# Nanobody replacements against an insect fatty-acid binding domain

A lone arginine stood out among the methionines, prolines and other largely nonpolar residues of this site. The target was a lipocalin/cytosolic fatty-acid binding domain-containing protein from Neoptera, possibly a single domain of it, and the binder was a 118-residue nanobody.

Target sequence: MASLVGNYQHERNENLDEYFKAVGVPYIPRKMMGMTSPRLEIQKNDEEDKWTIRTITMMRTSELVFKIGEEFEETMASGVVLKNVASLEEDGSLVIHSTAQDDTKVTRKYELKEDQIILTMTHEQSGQVAKRYFKKIP

Starting nanobody: EVQLVESGGGLVQPGGSLTLSCAASGFNQPILVMAWYRQAPGKKRELVAGVFINGSAFYMDSVKGRFTISRDNAKNSVYLQMNSLRAEDTAVYYCAAFTDIYPFTIYWGQGTLVTVSS

Predicted complex (target, then binder):
Amino acid sequence: MASLVGNYQHERNENLDEYFKAVGVPYIPRKMMGMTSPRLEIQKNDEEDKWTIRTITMMRTSELVFKIGEEFEETMASGVVLKNVASLEEDGSLVIHSTAQDDTKVTRKYELKEDQIILTMTHEQSGQVAKRYFKKIP
Amino acid sequence: EVQLVESGGGLVQPGGSLTLSCAASGFNQPILVMAWYRQAPGKKRELVAGVFINGSAFYMDSVKGRFTISRDNAKNSVYLQMNSLRAEDTAVYYCAAFTDIYPFTIYWGQGTLVTVSS
């Protein structure tokens, strides 16, 4: 089974602005997201059975640390706190299901295809879907 | 501590030009976006234009082609060149600074009045 563990460089987006608009992200923060070209690091600590997804920009590094099946919190750009649960699909894809206090529901799916991670983000209530494309680097 | 100081407002005739300036001080981290908002009497404050730390600029449709935003990162300053001014551009113009996506905090200046009147 192909592994998501590695380092990746953002290359492009699809529909990112419309996705964030549907989620309720204000204009400037969503434009800021579209202007960034983050590096993505995915690690798994087998000893602690923990995943780490690190997003690195020239300004800051953000980090998600979690175990499959266990709820964890994340604070979004808008200040909204998400309750997250991650799962692994049969093909090795990592899916994070997220719920905000206002019942906003989003899904983030990390798929490995050849030398790329495709991050698919879905706003469940509106059906808006965005994608971010990351190429594997050394 | 954190301070945004606008200048350059005034009275101008329709079709005229003004340059607004805003100097930021007291910030302990880079300002990711500097922007101008405006508020006309009885209306909500609205975004006019902004510029990212990398120099990329964006404009609302109502001012595109007439206004130009720029920044000087060394001075933590932002400028709004306003050309072809119209009566509907009359407003108090506010400088805004954004240092983070989380928490999303807007730092505001005190405002500078622009009046476009014949």

All structures and binding changes came from a model's assessment of each variant's predicted interface, and none was measured. Numbering ran sequentially along each chain, without an antibody scheme. Each round was built on and compared with the baseline, the best design up to that point.

## Round 1: alanine 35 to methionine

Binder Ala35, in CDR1, had no assignable contacts because the starting nanobody could not be placed reliably on the target. The methionine variant ranked worse and was dropped. Its placement was also uncertain, so no contacts explained the result.

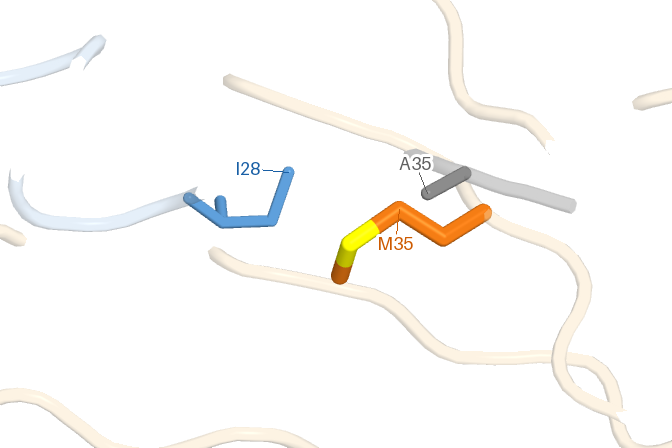
Alanine 35 to methionine near target Ile28, with the old side chain gray, the new one orange and the target residue blue. Only one of the repeated predictions is pictured each time, with dashes for its possible hydrogen bonds; only those that persist from model to model count as bonds in the text.

## Round 2: glutamine 29 to phenylalanine, isoleucine 101 to tyrosine

Binder Gln29 in CDR1 and Ile101 in CDR3 likewise had no known partners. Predicted binding improved, and the pair entered the baseline. The nanobody now took a defined position, with Phe29 against target Met59 and Tyr101 grazing target Arg60. An aromatic ring on a flexible methionine may have supplied a hydrophobic anchor, although neither replacement was tested alone.

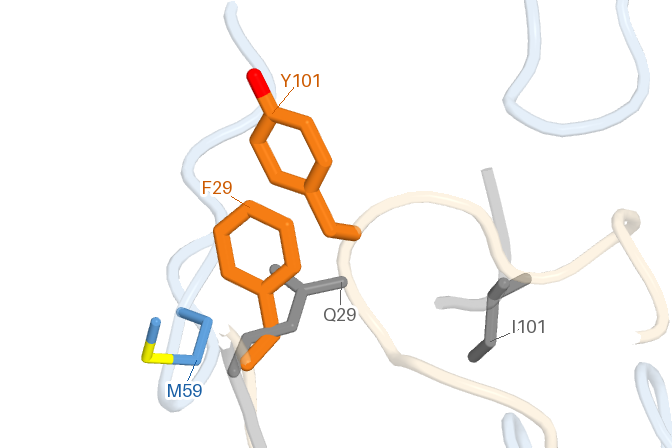
Glutamine 29 to phenylalanine and isoleucine 101 to tyrosine, with target Met59 and the old binder overlaid on the new pose.

## Round 3: phenylalanine 58 to asparagine, threonine 99 to serine

In CDR2, Phe58 rested on target Tyr27 and Ile28, while Thr99 in CDR3 just reached target Met32. The replacements were predicted to weaken binding and were not kept. The complex became uncertain, perhaps because a small, polar asparagine could not cover the helix as the ring had, though the serine may have contributed.

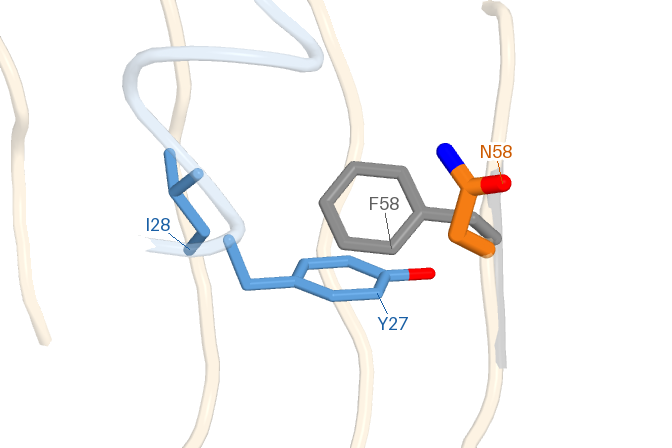
Phenylalanine 58 to asparagine, overlaid on the earlier pose beside target Tyr27 and Ile28.

## Round 4: proline 30 to serine, phenylalanine 104 to tryptophan

Binder Pro30 lay against target Met59, and Phe104 in CDR3 nestled among target Val25, Pro26, Pro29, Ala77 and Ser78. Predicted affinity decreased, so the baseline stood. No dependable arrangement emerged. Serine may have loosened CDR1, or tryptophan may have been too large for the space between the target's helix and loops.

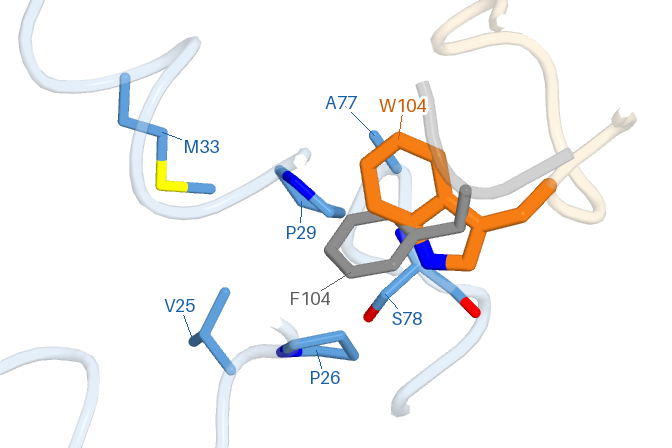
Phenylalanine 104 to tryptophan among target Val25, Pro26, Pro29, Met33, Ala77 and Ser78.

## Round 5: proline 30 to isoleucine

This replacement changed only Pro30, the CDR1 residue resting on target Met59. The variant ranked worse and was set aside. It could not be positioned with confidence. Since isoleucine was also nonpolar, the result suggested that proline's ring shape or backbone restraint mattered beyond hydrophobicity.

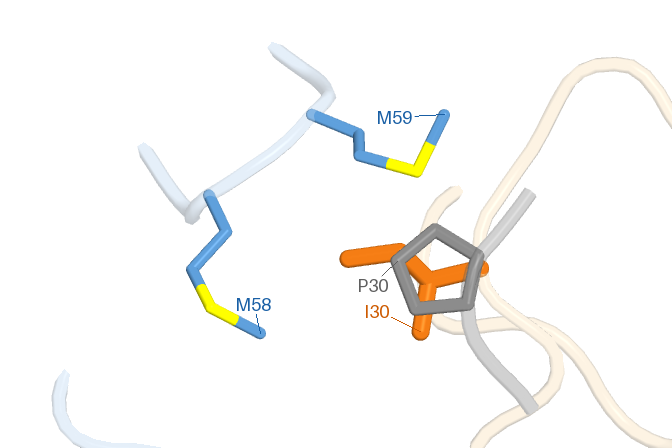
Proline 30 to isoleucine beside target Met58 and Met59.

## Round 6: phenylalanine 98 to tyrosine

Phe98 in CDR3 contacted target Ile28 and Met32. With tyrosine there, predicted binding was essentially unchanged, and the baseline kept phenylalanine. Tyr98 retained those partners and added target Pro29, while binder Asp100 met target Met59. However, binder Tyr37 left target Ile28 and binder Pro103 left target Ala77, so gains and losses plausibly cancelled.

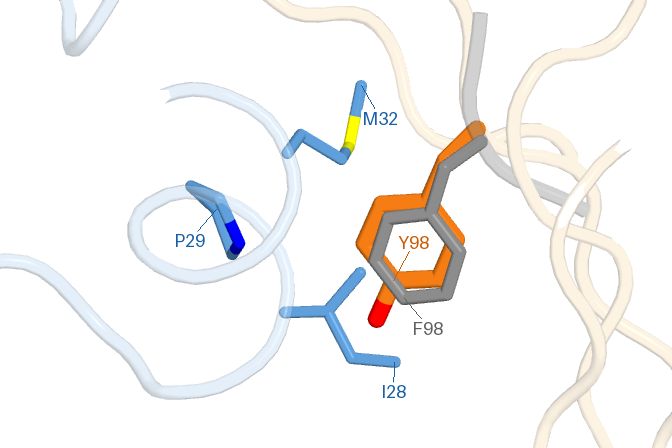
Phenylalanine 98 to tyrosine with target Ile28, Pro29 and Met32.

## Round 7: alanine 35 to tryptophan

In the baseline, binder Ala35 lightly brushed target Ile28. Tryptophan was predicted to diminish binding sharply and was discarded. The model found no reliable complex, probably because the bulky indole could not fit where a methyl group had sat.

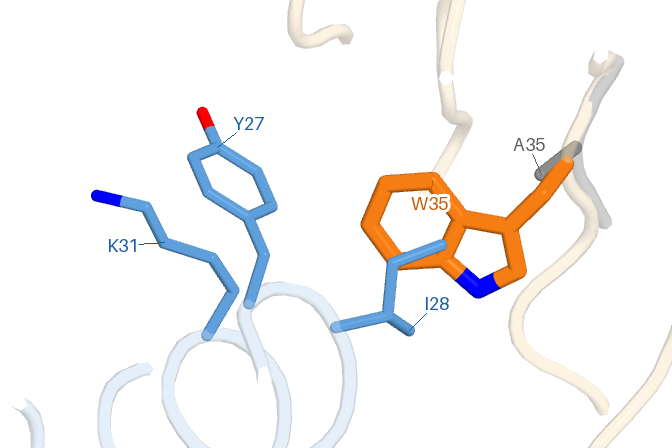
Alanine 35 to tryptophan, overlaid on the earlier pose with target Tyr27, Ile28 and Lys31.

## Round 8: phenylalanine 52 to tyrosine, tyrosine 101 to arginine

Phe52 in CDR2 lay across target Lys31, Met32 and Met35, and binder Tyr101 skimmed target Arg60. Predicted binding was reduced, and neither replacement was retained. The variant had no settled placement. Burying a new hydroxyl against methionines could have been costly, as could bringing a positive charge near target Arg60.

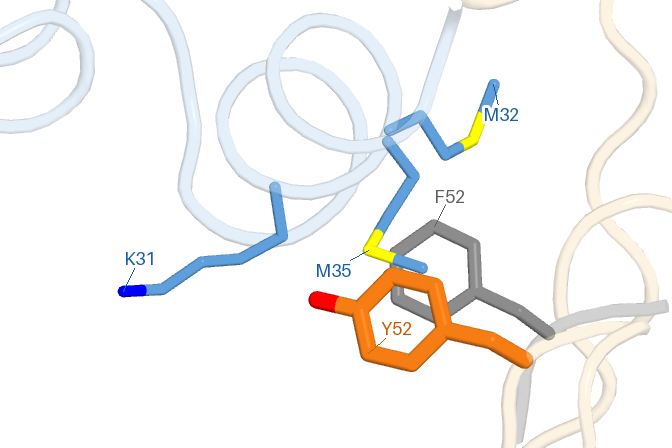
Phenylalanine 52 to tyrosine beside target Lys31, Met32 and Met35.

## Round 9: phenylalanine 52 to tyrosine, phenylalanine 104 to glutamate

Binder Phe52, on target Lys31, Met32 and Met35, was changed together with binder Phe104, which touched target Val25, Pro26, Pro29, Ala77 and Ser78. This pair ranked far worse and was rejected. Again the pose was unresolved. The drop exceeded that of round 8, which shared Tyr52, hinting that a charged glutamate suited the mostly nonpolar hollow poorly.

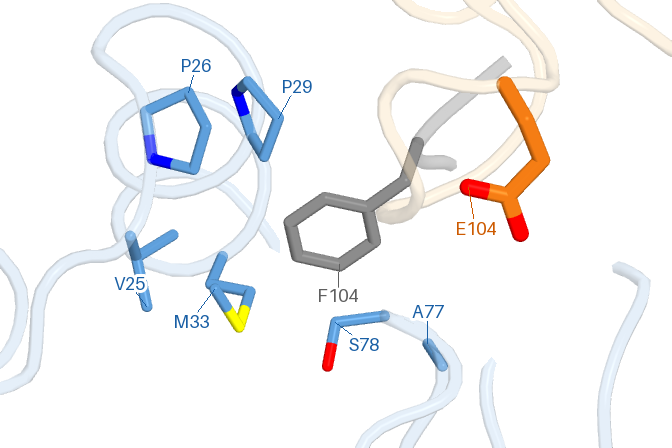
Phenylalanine 104 to glutamate, overlaid on the earlier pose among target Val25, Pro26, Pro29, Met33, Ala77 and Ser78.

## Round 10: tyrosine 102 to asparagine

Tyr102 in CDR3 made no consistent contact with the target. Predicted affinity increased greatly, and asparagine joined the baseline. Asn102 sat against target Ala77 and hydrogen-bonded to its backbone. Binder Pro103 moved from target Ala77 to Pro29 and Met32, while binder Phe52 lost target Lys31 and Met32. The short amide probably fastened CDR3 to the target loop and let the neighboring proline settle on the helix.

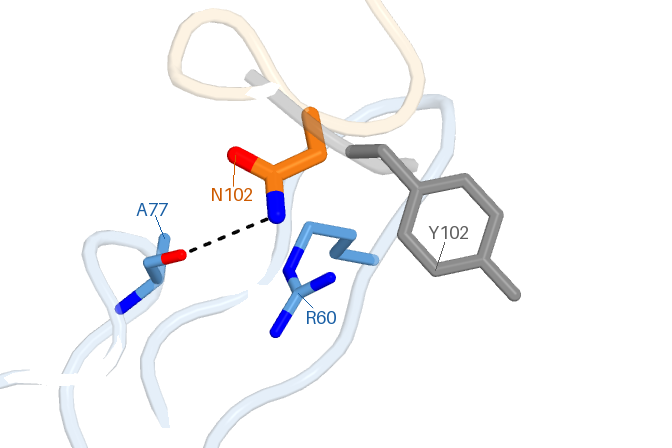
Tyrosine 102 to asparagine with target Arg60 and Ala77.

## Round 11: leucine 32 to arginine

Binder Leu32, in CDR1, leaned on target Met32. Arginine was predicted to strengthen binding and was carried forward. It kept that contact, presumably through its aliphatic stem, and binder Tyr101 now pressed against target Arg60. No salt bridge appeared, so the benefit may have been indirect.

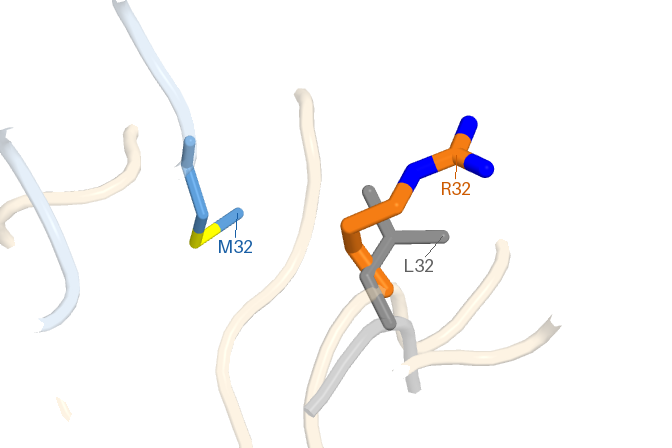
Binder leucine 32 to arginine beside target Met32.

## Round 12: alanine 35 to leucine

Binder Ala35 still made only glancing contact with target Ile28. Leucine greatly reduced predicted binding, so alanine stayed. Leu35 did pack against Ile28, but binder Val33 and Leu47 lost their hold on it. Together with the methionine and tryptophan results, this suggested that a small residue left Ile28 room to reach its other partners.

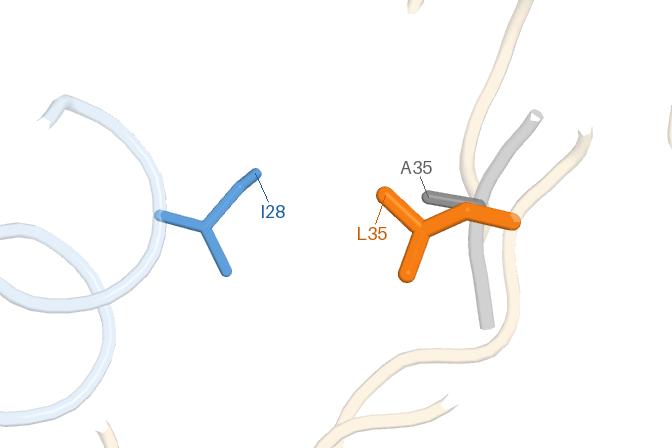
Alanine 35 to leucine beside target Ile28.

## Round 13: arginine 32 to lysine, phenylalanine 52 to serine

Binder Arg32 touched target Met32, and binder Phe52 touched target Met35. Predicted affinity fell steeply, leaving the baseline as it was. Both new residues kept the same partners, so the contacts did not explain the drop. Serine likely buried less surface, but its effect could not be separated from lysine's.

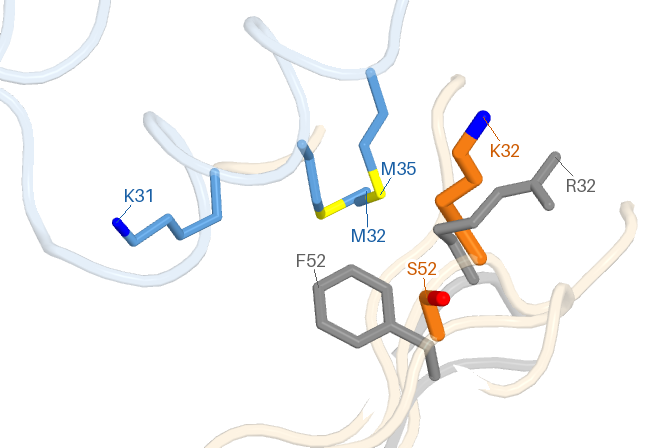
Arginine 32 to lysine and phenylalanine 52 to serine, with target Lys31, Met32 and Met35.

## Round 14: valine 33 to tryptophan

Val33 in CDR1 bridged target Ile28 and Met32, a helical turn apart. Tryptophan ranked far worse and was abandoned. No trustworthy pose remained, suggesting that the large ring held the helix away from the nanobody.

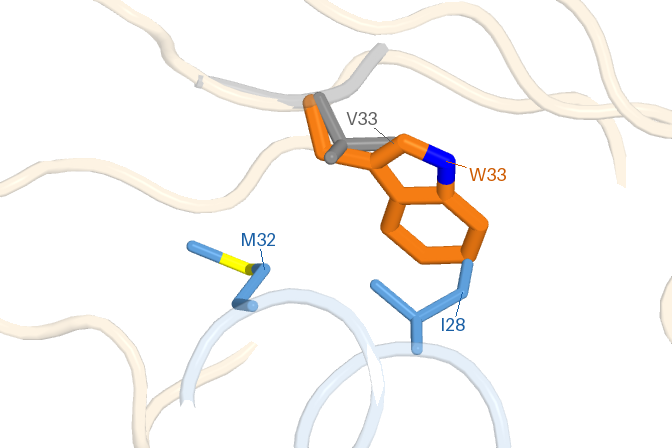
Valine 33 to tryptophan, overlaid on the earlier pose with target Ile28 and Met32.

## Round 15: phenylalanine 58 to tryptophan

Binder Phe58 covered target Tyr27 and Ile28. The replacement was predicted to weaken binding and was not adopted. Trp58 packed against Tyr27 and hydrogen-bonded to it, but no longer reached Ile28. The new bond apparently did not repay the lost nonpolar contact.

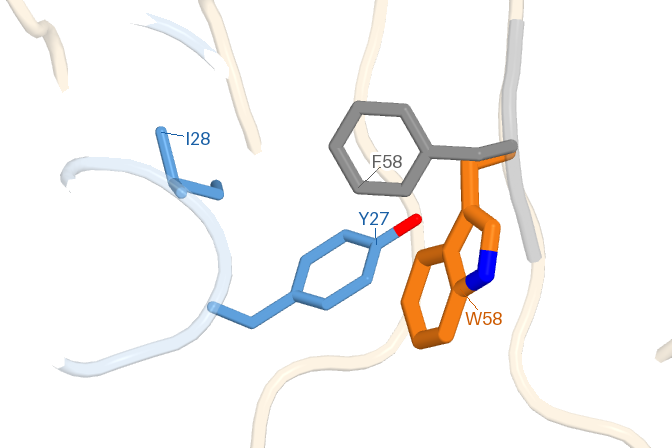
Phenylalanine 58 to tryptophan beside target Tyr27 and Ile28.

## The combined replacements

The best design came from round 11 and ranked far better than the start, with a moderately confident predicted interface. It combined glutamine 29 to phenylalanine, leucine 32 to arginine, isoleucine 101 to tyrosine and tyrosine 102 to asparagine.

Final nanobody: EVQLVESGGGLVQPGGSLTLSCAASGFNFPIRVMAWYRQAPGKKRELVAGVFINGSAFYMDSVKGRFTISRDNAKNSVYLQMNSLRAEDTAVYYCAAFTDYNPFTIYWGQGTLVTVSS

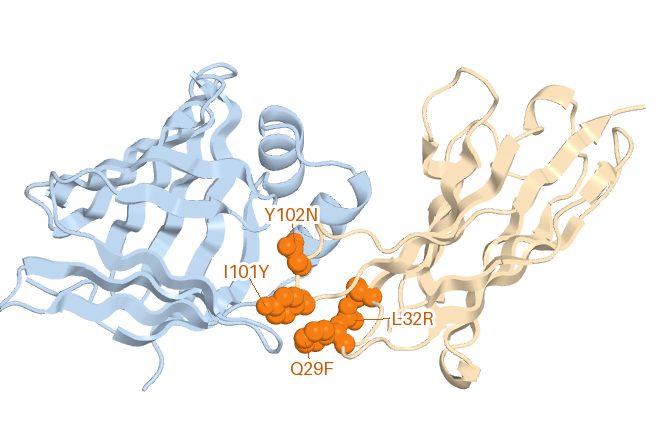
The whole final complex, with the target pale blue, the binder pale orange and side chains that differ from the start as orange spheres.

## What the predictions favored

The predictions favored a closely fitted nonpolar surface around the target helix. Binder Val33 and Phe98 covered target Ile28 and Met32, framework Leu47 and CDR2 Phe58 covered Tyr27 and Ile28, and binder Phe52 met Met35. Binder Arg32, preferred over leucine, and Pro103 also lay on target Met32.

At the target loops, the favored design set binder Phe29 and a rigid Pro30 on Met59, while aromatic Tyr101 reached Met59 and Arg60 and made a backbone hydrogen bond to the latter. Binder Phe104 filled the space among target Val25, Pro29, Met33, Ala77 and Ser78. The largest predicted gain from a single replacement came from a short polar residue, binder Asn102, bonding to the backbone of target Ala77.

The predictions disfavored extra bulk at binder positions 33, 35 and 58, and the loss of proline at 30. Variants with more polar residues at 52, 58 or 104, tryptophan at 104 or arginine at 101 also ranked worse, although that evidence came only from paired replacements.